# Fitting a nanobody to a sheet and its neighboring helix

The edge of a beta sheet poses a mixed chemical problem: its backbone offers hydrogen bonds, while the side chains around it may be oily, aromatic or charged. The target here, a DRBM domain-containing protein from Peniophora sp. CBMAI 1063, presents such a surface beside a helix. The binder is a 124-residue nanobody. All structures are computed, and every verdict on binding is a prediction from those models, not a measurement.

Target sequence: MSSEYQEGIDYIMLLNNNLGRTRQLQGFQWQLTQNGPPNAPVHHAIALLNGQVIGHSEGKSRNAAKRRAAFFALVHLRHL

Starting nanobody: EVQLVESGGGLVRAGGSLRLSCAASLRTGSLRRYVMGWFRQDPGKEREFVAAIVWSIGITSYPDSVKGRFTISKDNARNAVYLQMNNLKPEDTAVYYCAVQSFSSASRTAEDYWGQGTQVTVSS

Folding the sequences together gives this model.
Amino acid sequence: MSSEYQEGIDYIMLLNNNLGRTRQLQGFQWQLTQNGPPNAPVHHAIALLNGQVIGHSEGKSRNAAKRRAAFFALVHLRHL
Amino acid sequence: EVQLVESGGGLVRAGGSLRLSCAASLRTGSLRRYVMGWFRQDPGKEREFVAAIVWSIGITSYPDSVKGRFTISKDNARNAVYLQMNNLKPEDTAVYYCAVQSFSSASRTAEDYWGQGTQVTVSS
């Protein structure tokens, strides 16, 4: 099965469900930031579990970065 | 493809300090979308996260076991990261691995690259 990102999948919800089911939500946090020019900002989403980066992505919007970072976190956790 | 060259391991007394270095060589591209970091491993155990830096924005992160004692930093010109380890304890003894993780919006797969490891031994 390919670990390929697919538009339309709610990876943020899937990640939250996985972390809840495995009792890891207490150790999980998002770190969100942006840089770049105001008319073309680059959004960064960093998924952290017990201090470890388990997913990171850039995006043209905050939610796009979060969705892609959540996808990578799910791959890291071997859920996808 | 990313190649990682580690250095700086060795034998040190408890309470001492050591500085690990890891230089990344990329055939193409840059480290812009990478997370670099350090892991360590005792024989028979899974690798333990030690430190990470998000290359593009310089954000660092550590587990509680080393926070306040270990510091990761980067050098953009050399494509290198460093791990400054202070107040070393015998439980810090391990093989330390440099790692690079690619989380790119152009890539649909997560890829990790690992160095060969460098031994750190902390004696009482």
């Amino acid at each position: 099965m390919s670990s390929e990102y697919q538009e339309g999948i709610d990876y943020i919800m899937l990640l939250n469900n996985n972390l809840g089911r495995t009792r890891q939500l207490q150790g999980f946090q998002w770190q969100l930031t942006q840089n770049g020019p105001p008319n073309a900002p680059v959004h960064h989403a960093i998924a952290l579990l017990n201090g470890q980066v388990i997913g990171h992505s850039e995006g043209k919007s905050r939610n796009a970065a979060k969705r892609r970072a959540a996808f990578f976190a799910l791959v890291h956790l071997r859920h996808l | 493809e990313v190649q990682l060259v580690e250095s700086g391991g060795g034998l040190v007394r408890a309470g001492g300090s050591l500085r690990l270095s890891c230089a990344a060589s990329l055939r193409t591209g840059s480290l812009r979308r990478y997370v670099m970091g350090w892991f360590r491993q005792d024989p028979g155990k899974e690798r333990e996260f030690v430190a990470a830096i998000v290359w593009s924005i310089g954000i660092t992160s550590y587990p509680d076991s080393v926070k306040g004692r270990f510091t990761i930093s980067k050098d953009n010109a050399r494509n290198a990261v460093y791990l400054q380890m202070n107040n070393l304890k015998p439980e810090d003894t391990a093989v330390y691995y440099c790692a690079v993780q690619s989380f790119s919006s152009a890539s649909r797969t997560a890829e990790d690259y690992w160095g060969q490891g460098t031994q750190v031994t902390v004696s009482s």

Numbering runs sequentially along each chain, without an antibody scheme. Target residues are marked as such, and all others belong to the nanobody. Each mutant is made from the template, the best design so far, and compared with it.

## The sheet edge and the CDR2 loop

If V35Y is made in CDR1, would you predict a stronger or weaker binder?

Result: Weaker, by prediction. Val35 rests against target Val53. Tyrosine keeps that contact and hydrogen-bonds to the backbone of target Ile54 and to target His76. The nanobody also shifts, with Arg108 gaining a backbone hydrogen bond to target Tyr5 and Ala110 meeting target Val75. Accommodating the ring may cost more than these contacts repay.

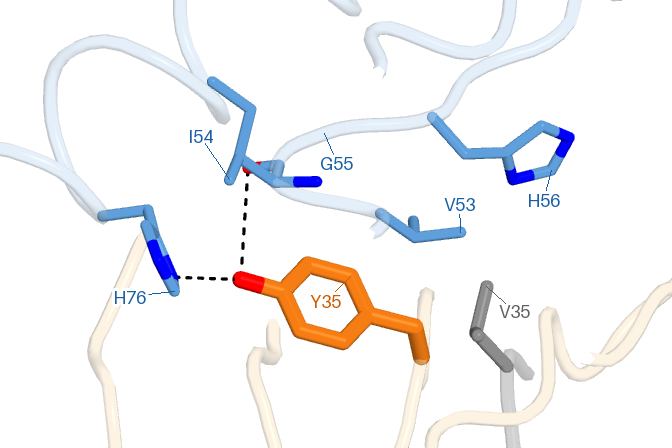
V35Y is shown near target Val53, Ile54 and His76, with the old side chain gray, the new one orange and target residues blue. The close-ups each come from a single predicted structure, whose polar contacts are dashed; only those that persist from model to model count as bonds in the text.

After S56V in CDR2, how well is the nanobody expected to bind?

Result: Probably about as well as before, and Ser56 stays. Serine only grazes target His44 and Glu58. Valine also brushes target His56, but seems to bury too little surface to matter.

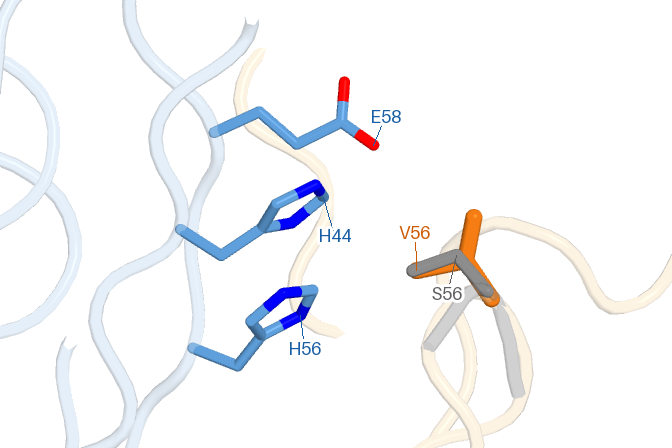
S56V is shown with target His44, His56 and Glu58.

Is predicted binding enhanced by S56H?

Result: No, it is diminished. Serine lies lightly against target His44 and Glu58, whereas the histidine mutant cannot be placed reliably. The larger ring may fit poorly, though there are no contacts to confirm this.

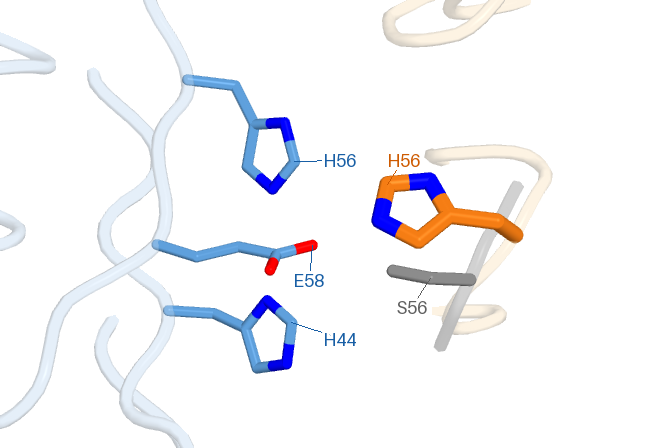
S56H is shown with target His44, His56 and Glu58.

How would S61I in CDR2, together with R108D in CDR3, change the interaction?

Result: The pair is predicted to weaken it. Ser61 hydrogen-bonds to the backbone of target Gly51, and Arg108 forms a salt bridge with target Glu4. Isoleucine lacks the hydroxyl, and aspartate reverses the charge. Either could hurt, but the mutant's position on the target is uncertain.

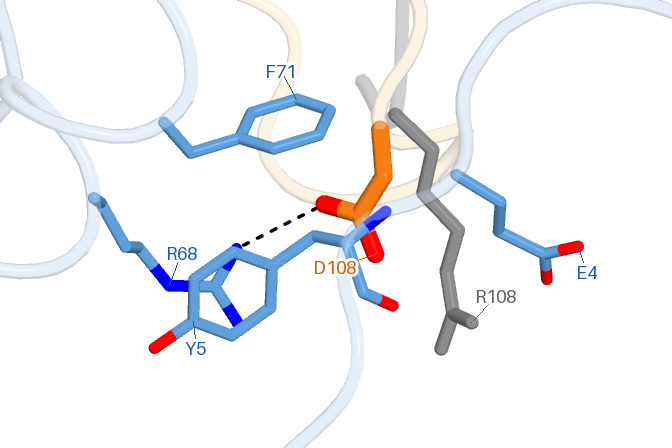
R108D is shown with target Glu4, Tyr5, Arg68 and Phe71.

Is the CDR2 mutant with I57T and I59V predicted to bind less well than the template?

Result: Yes, far weaker binding is predicted. Ile57 covers target His44, while Ile59 lies against target Gln31 and Ile46. Both edits remove nonpolar surface, which may loosen the hold on the sheet. No dependable arrangement emerges, and neither edit can be blamed alone.

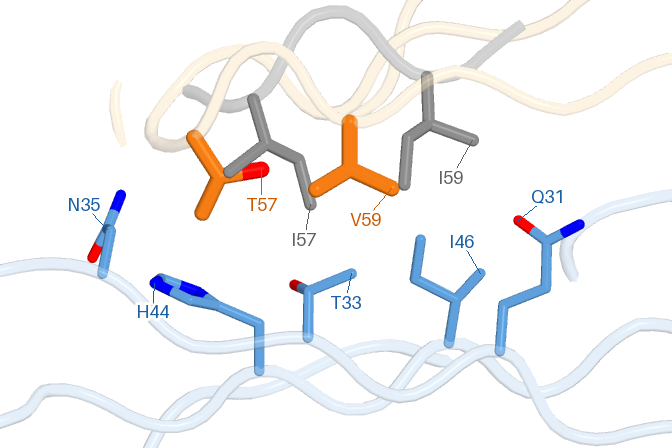
I57T and I59V are shown with target Gln31, His44 and Ile46.

## The helix and the charged rim

Is the target expected to be bound less tightly after A110V and D112Y in CDR3?

Result: No, more tightly in the model, and both edits enter the template. Neither Ala110 nor Asp112 has a steady partner. Val110 now meets target Phe72, and Tyr112 just reaches target His76. Better coverage of the helix plausibly helps, although the credit belongs to the pair.

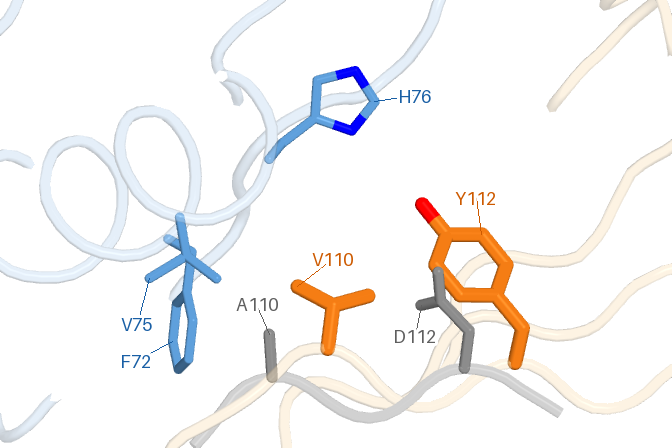
A110V and D112Y are shown with target Phe72, Val75 and His76.

If S105R is made in CDR3, would you expect a stronger or weaker binder?

Result: Neither; predicted binding is comparable, and the template keeps serine. Ser105 has no steady contact, while arginine lies against target Arg68. The added contact and the repulsion between positive charges may roughly cancel on this template.

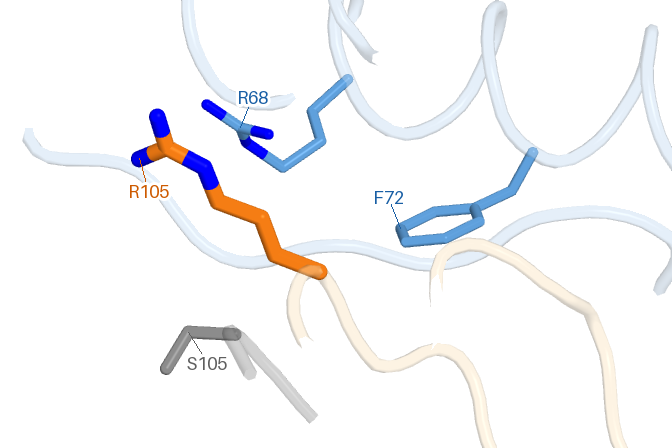
S105R is shown with target Arg68 and Phe72.

After R33G in CDR1 and S56D in CDR2, how well is the nanobody expected to bind?

Result: Probably less well, the model suggests. Arg33 skims target His56 and Glu58, and glycine keeps only the touch on the histidine. Replacing the lightly engaged Ser56 with aspartate puts a negative charge near target Glu58. Both edits could make the nanobody a poorer match for that acid.

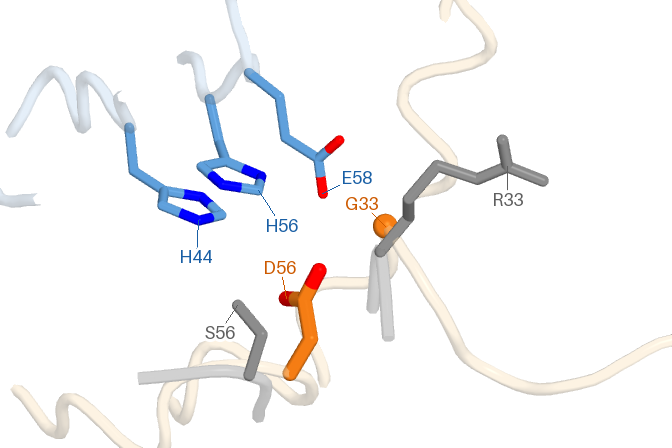
R33G and S56D are shown with target His44, His56 and Glu58.

Is computed binding enhanced by R108S in CDR3?

Result: Yes, predicted binding is enhanced, and Ser108 joins the template. Before this edit, Arg108 no longer makes its original salt bridge and only brushes target Ser3, Glu4, Tyr5, Phe71 and Phe72. Serine settles against target Phe71, suggesting that a compact residue fits better than a long, loosely held one.

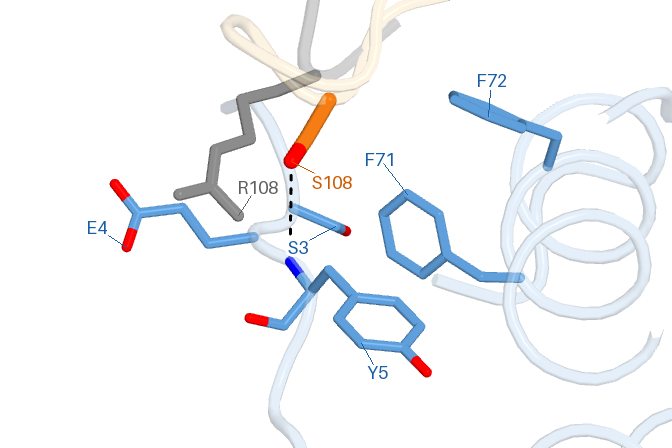
R108S is shown with target Glu4, Tyr5, Phe71 and Phe72.

## The center of the interface

How would V110W in CDR3 change the interaction?

Result: It is predicted to weaken it greatly. Val110 sits against target Phe72, and tryptophan extends to target Gly55 and His76 as well. The large ring probably crowds the junction of strand and helix, so touching more residues need not mean fitting better.

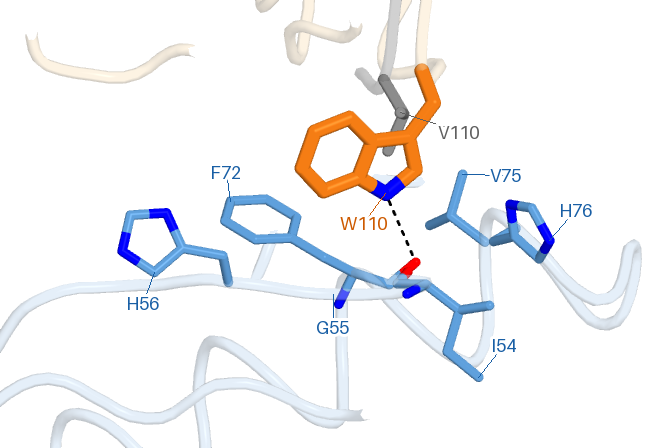
V110W is shown with target Gly55, Phe72 and His76.

Would the mutant with I57N in CDR2 and F103N in CDR3 be predicted to bind less well than the template?

Result: Yes, much weaker binding is expected. Ile57 contacts target His44, and Phe103 spans target Val53, Ile54, Gly55, His56 and Phe72. The mutant has no trustworthy placement. Small polar amides presumably cannot replace these hydrophobic surfaces, though each edit's share is unknown.

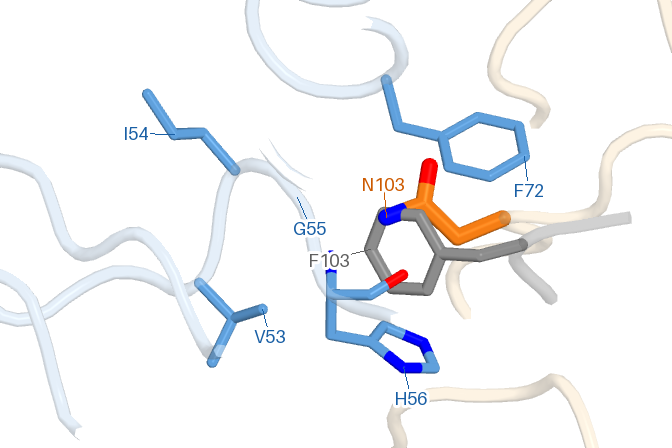
F103N is shown with target Val53, Ile54, Gly55, His56 and Phe72.

Is the target predicted to be bound less tightly after V35N in CDR1?

Result: Yes, far less tightly in the prediction. Asparagine trades valine's contact with target Val53 for a hydrogen bond to target His56, and Ile59 loses target Ile46. Together with V35Y, this suggests that a small nonpolar side chain is worth more here than added hydrogen bonds.

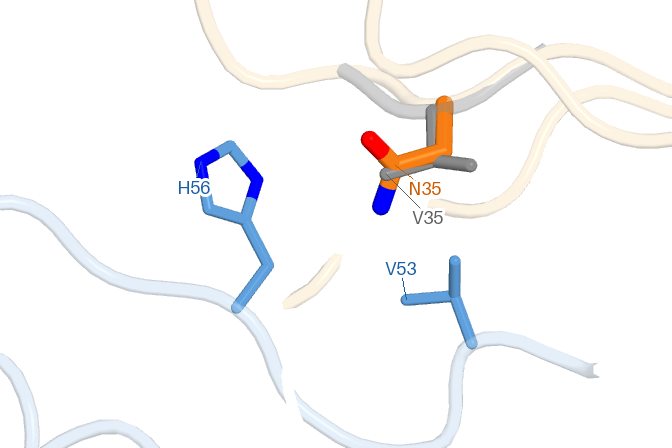
V35N is shown with target Val53 and His56.

If F103Y and S108R are made in CDR3, would you predict a stronger or weaker binder?

Result: Weaker, as computed. Tyr103 retains target Gly55, His56 and Phe72 but loses target Val53 and Ile54. Arg108 exchanges target Phe71 for target Glu4 and Tyr5, hydrogen-bonding to the latter's backbone. Because S108R undoes an earlier gain, the loss cannot simply be assigned to tyrosine's hydroxyl.

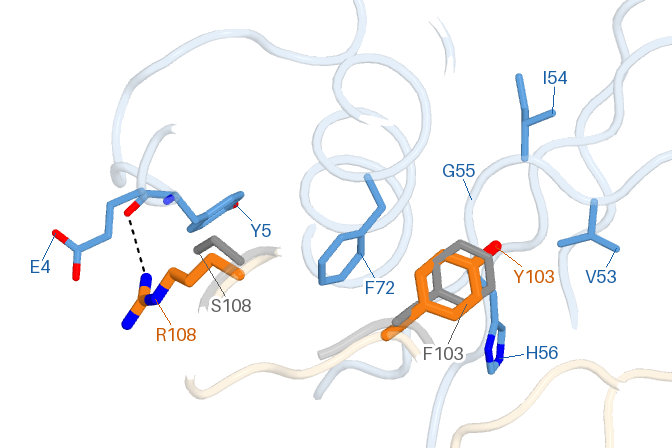
F103Y and S108R are shown with target Glu4, Tyr5, His56 and Phe72.

## The sheet face and the helix flank

After V54I in CDR2, how well is the nanobody predicted to bind?

Result: About as well as before, so Val54 stays. Valine contacts target Ile46 and His56, while isoleucine contacts target Ile46 and Val53. The exchange appears to be an even one.

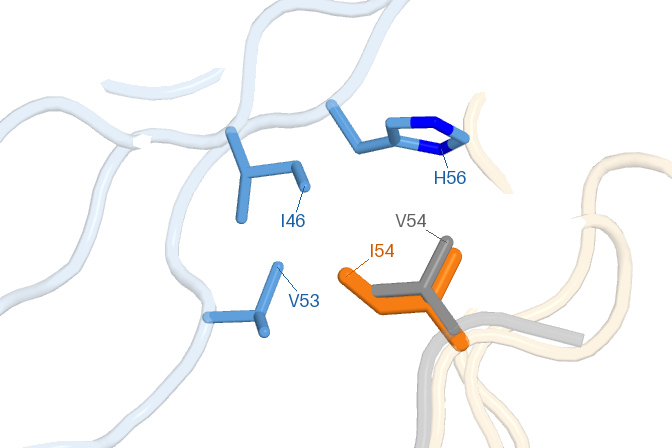
V54I is shown with target Ile46, Val53 and His56.

Is computed binding enhanced by R32N in CDR1?

Result: No, predicted binding is essentially unaltered, and Arg32 stays. Either side chain only grazes target Glu58, so this charge seems to contribute little. Ser108 gains contact with target Glu4, without evident benefit.

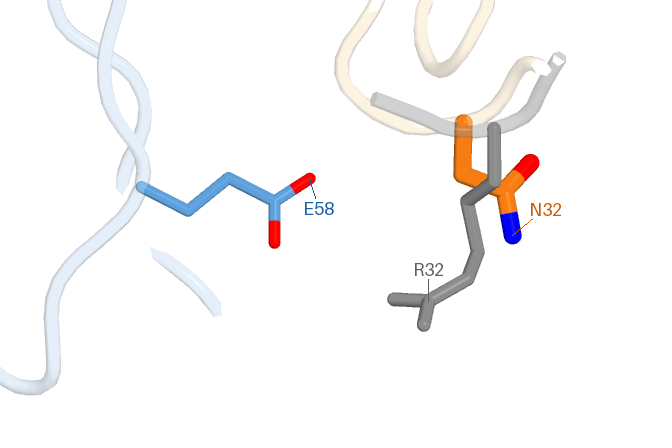
R32N is shown with target Glu58.

How would I57L in CDR2 with Y112D in CDR3 change the interaction?

Result: They would weaken it sharply, according to the model. Leucine keeps isoleucine's contact with target His44. Aspartate gives up tyrosine's light touch on target Gln52 and His76, and Gln101 loses its hydrogen bond to the backbone of target Val53. This mutant alone cannot separate the edits.

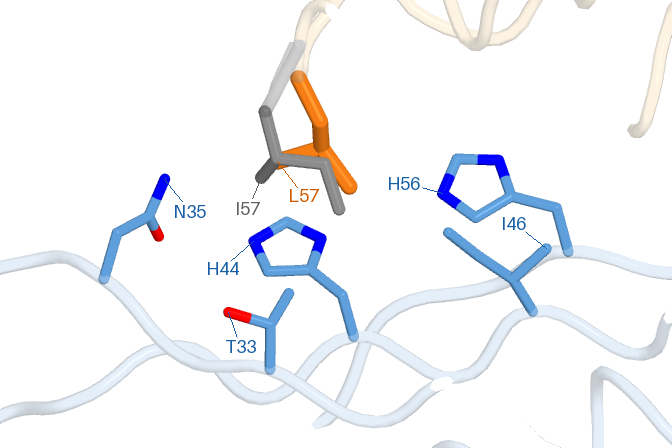
I57L is shown with target Thr33, His44 and Ile46.

Would S105R, made on the current template, be expected to reduce binding?

Result: No; better binding is predicted, and Arg105 enters the template. Ser105 now touches target Arg68, and arginine keeps that contact despite the like charges. The contacts do not explain the gain. Only R108S distinguishes this template from the one in the earlier S105R test, so removing that nearby arginine may make this one easier to accommodate.

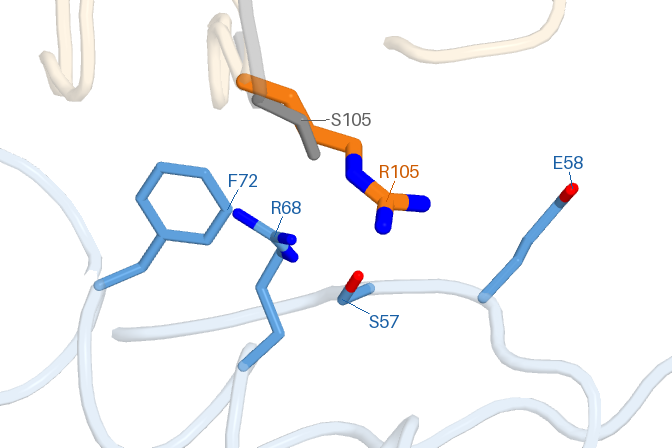
S105R is shown with target Ser57, Glu58, Arg68 and Phe72.

Is the target expected to be bound less tightly after I57L alone?

Result: No, about equally tightly by prediction, and Ile57 stays. Leucine retains target His44 and adds target Thr33. Elsewhere, Ser108 gains target Glu4 while Tyr112 loses target His76. This tolerance points to Y112D as the likely cause of the earlier pair's large loss, although the template now carries Arg105.

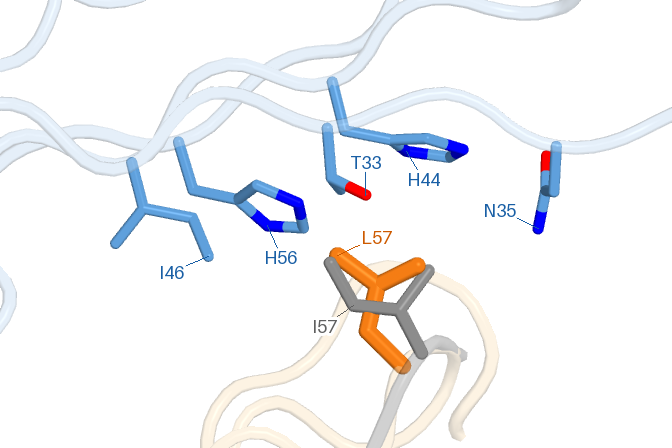
I57L is shown with target Thr33, His44 and Ile46.

If S56F in CDR2 and F103L in CDR3 are made together, would you predict a stronger or weaker binder?

Result: Far weaker, in the model. Phe56 firms up serine's faint contact with target His44, and Ile57 gains target Ile46. Leu103, however, keeps only target His56 and Phe72. Arg105, Val110 and Tyr112 also lose target Arg68, Val75 and His76, respectively. The Phe103 ring may help seat CDR3 against the helix, but a cost from S56F cannot be excluded.

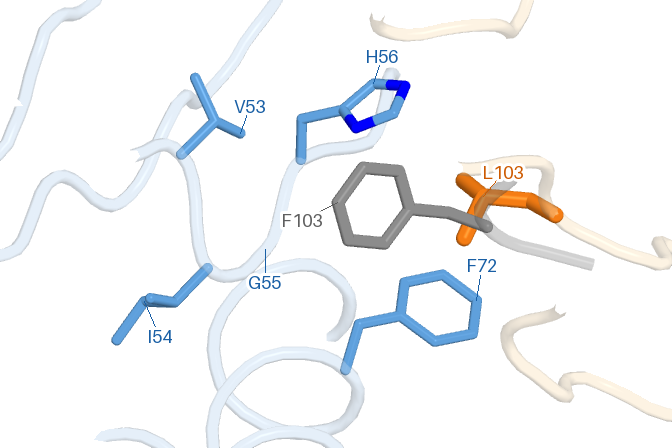
F103L is shown with target Val53, Ile54, Gly55, His56 and Phe72.

## The whole interface

The best design carries S105R, R108S, A110V and D112Y, all in CDR3. It is predicted to bind far better than the starting nanobody, with moderate confidence in the modeled interface.

Final nanobody: EVQLVESGGGLVRAGGSLRLSCAASLRTGSLRRYVMGWFRQDPGKEREFVAAIVWSIGITSYPDSVKGRFTISKDNARNAVYLQMNNLKPEDTAVYYCAVQSFSRASSTVEYYWGQGTQVTVSS

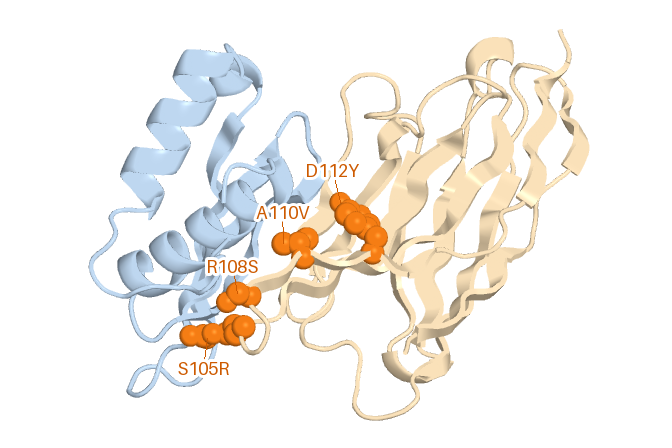
The final complex is shown with the target pale blue, the nanobody pale orange and the side chains that differ from the start as orange spheres.

On the sheet, the predictions favor modestly sized hydrophobic side chains: Val35 against target Val53, and Val54, Ile57 and Ile59 over target His44, Ile46 and His56. Isoleucine at 54 and leucine at 57 are each tolerated. Framework Phe39 and Phe49, never edited, lie against target Gln52, while Ser61 and Gln101 hydrogen-bond to the backbone of target Gly51 and Val53. Phe103 bridges sheet and helix, and every mutant replacing it fares worse, though each carries a second edit.

Along the helix, the predictions favor compact Ser108 beside target Phe71 and the backbone of target Tyr5, and Val110 against target Phe72 and Val75. Aromatic Tyr112 lies against target His76 and hydrogen-bonds to target Gln52. Arg105, beside target Arg68, helps only on the template carrying Ser108.

The predictions argue against bulky or polar residues at nanobody position 35, histidine at 56 and tryptophan at 110. Less directly, paired edits discourage polar replacements for Ile57 and acids at 56, 108 or 112. Overall, they favor a close nonpolar fit that preserves the hydrogen bonds to the target's backbone.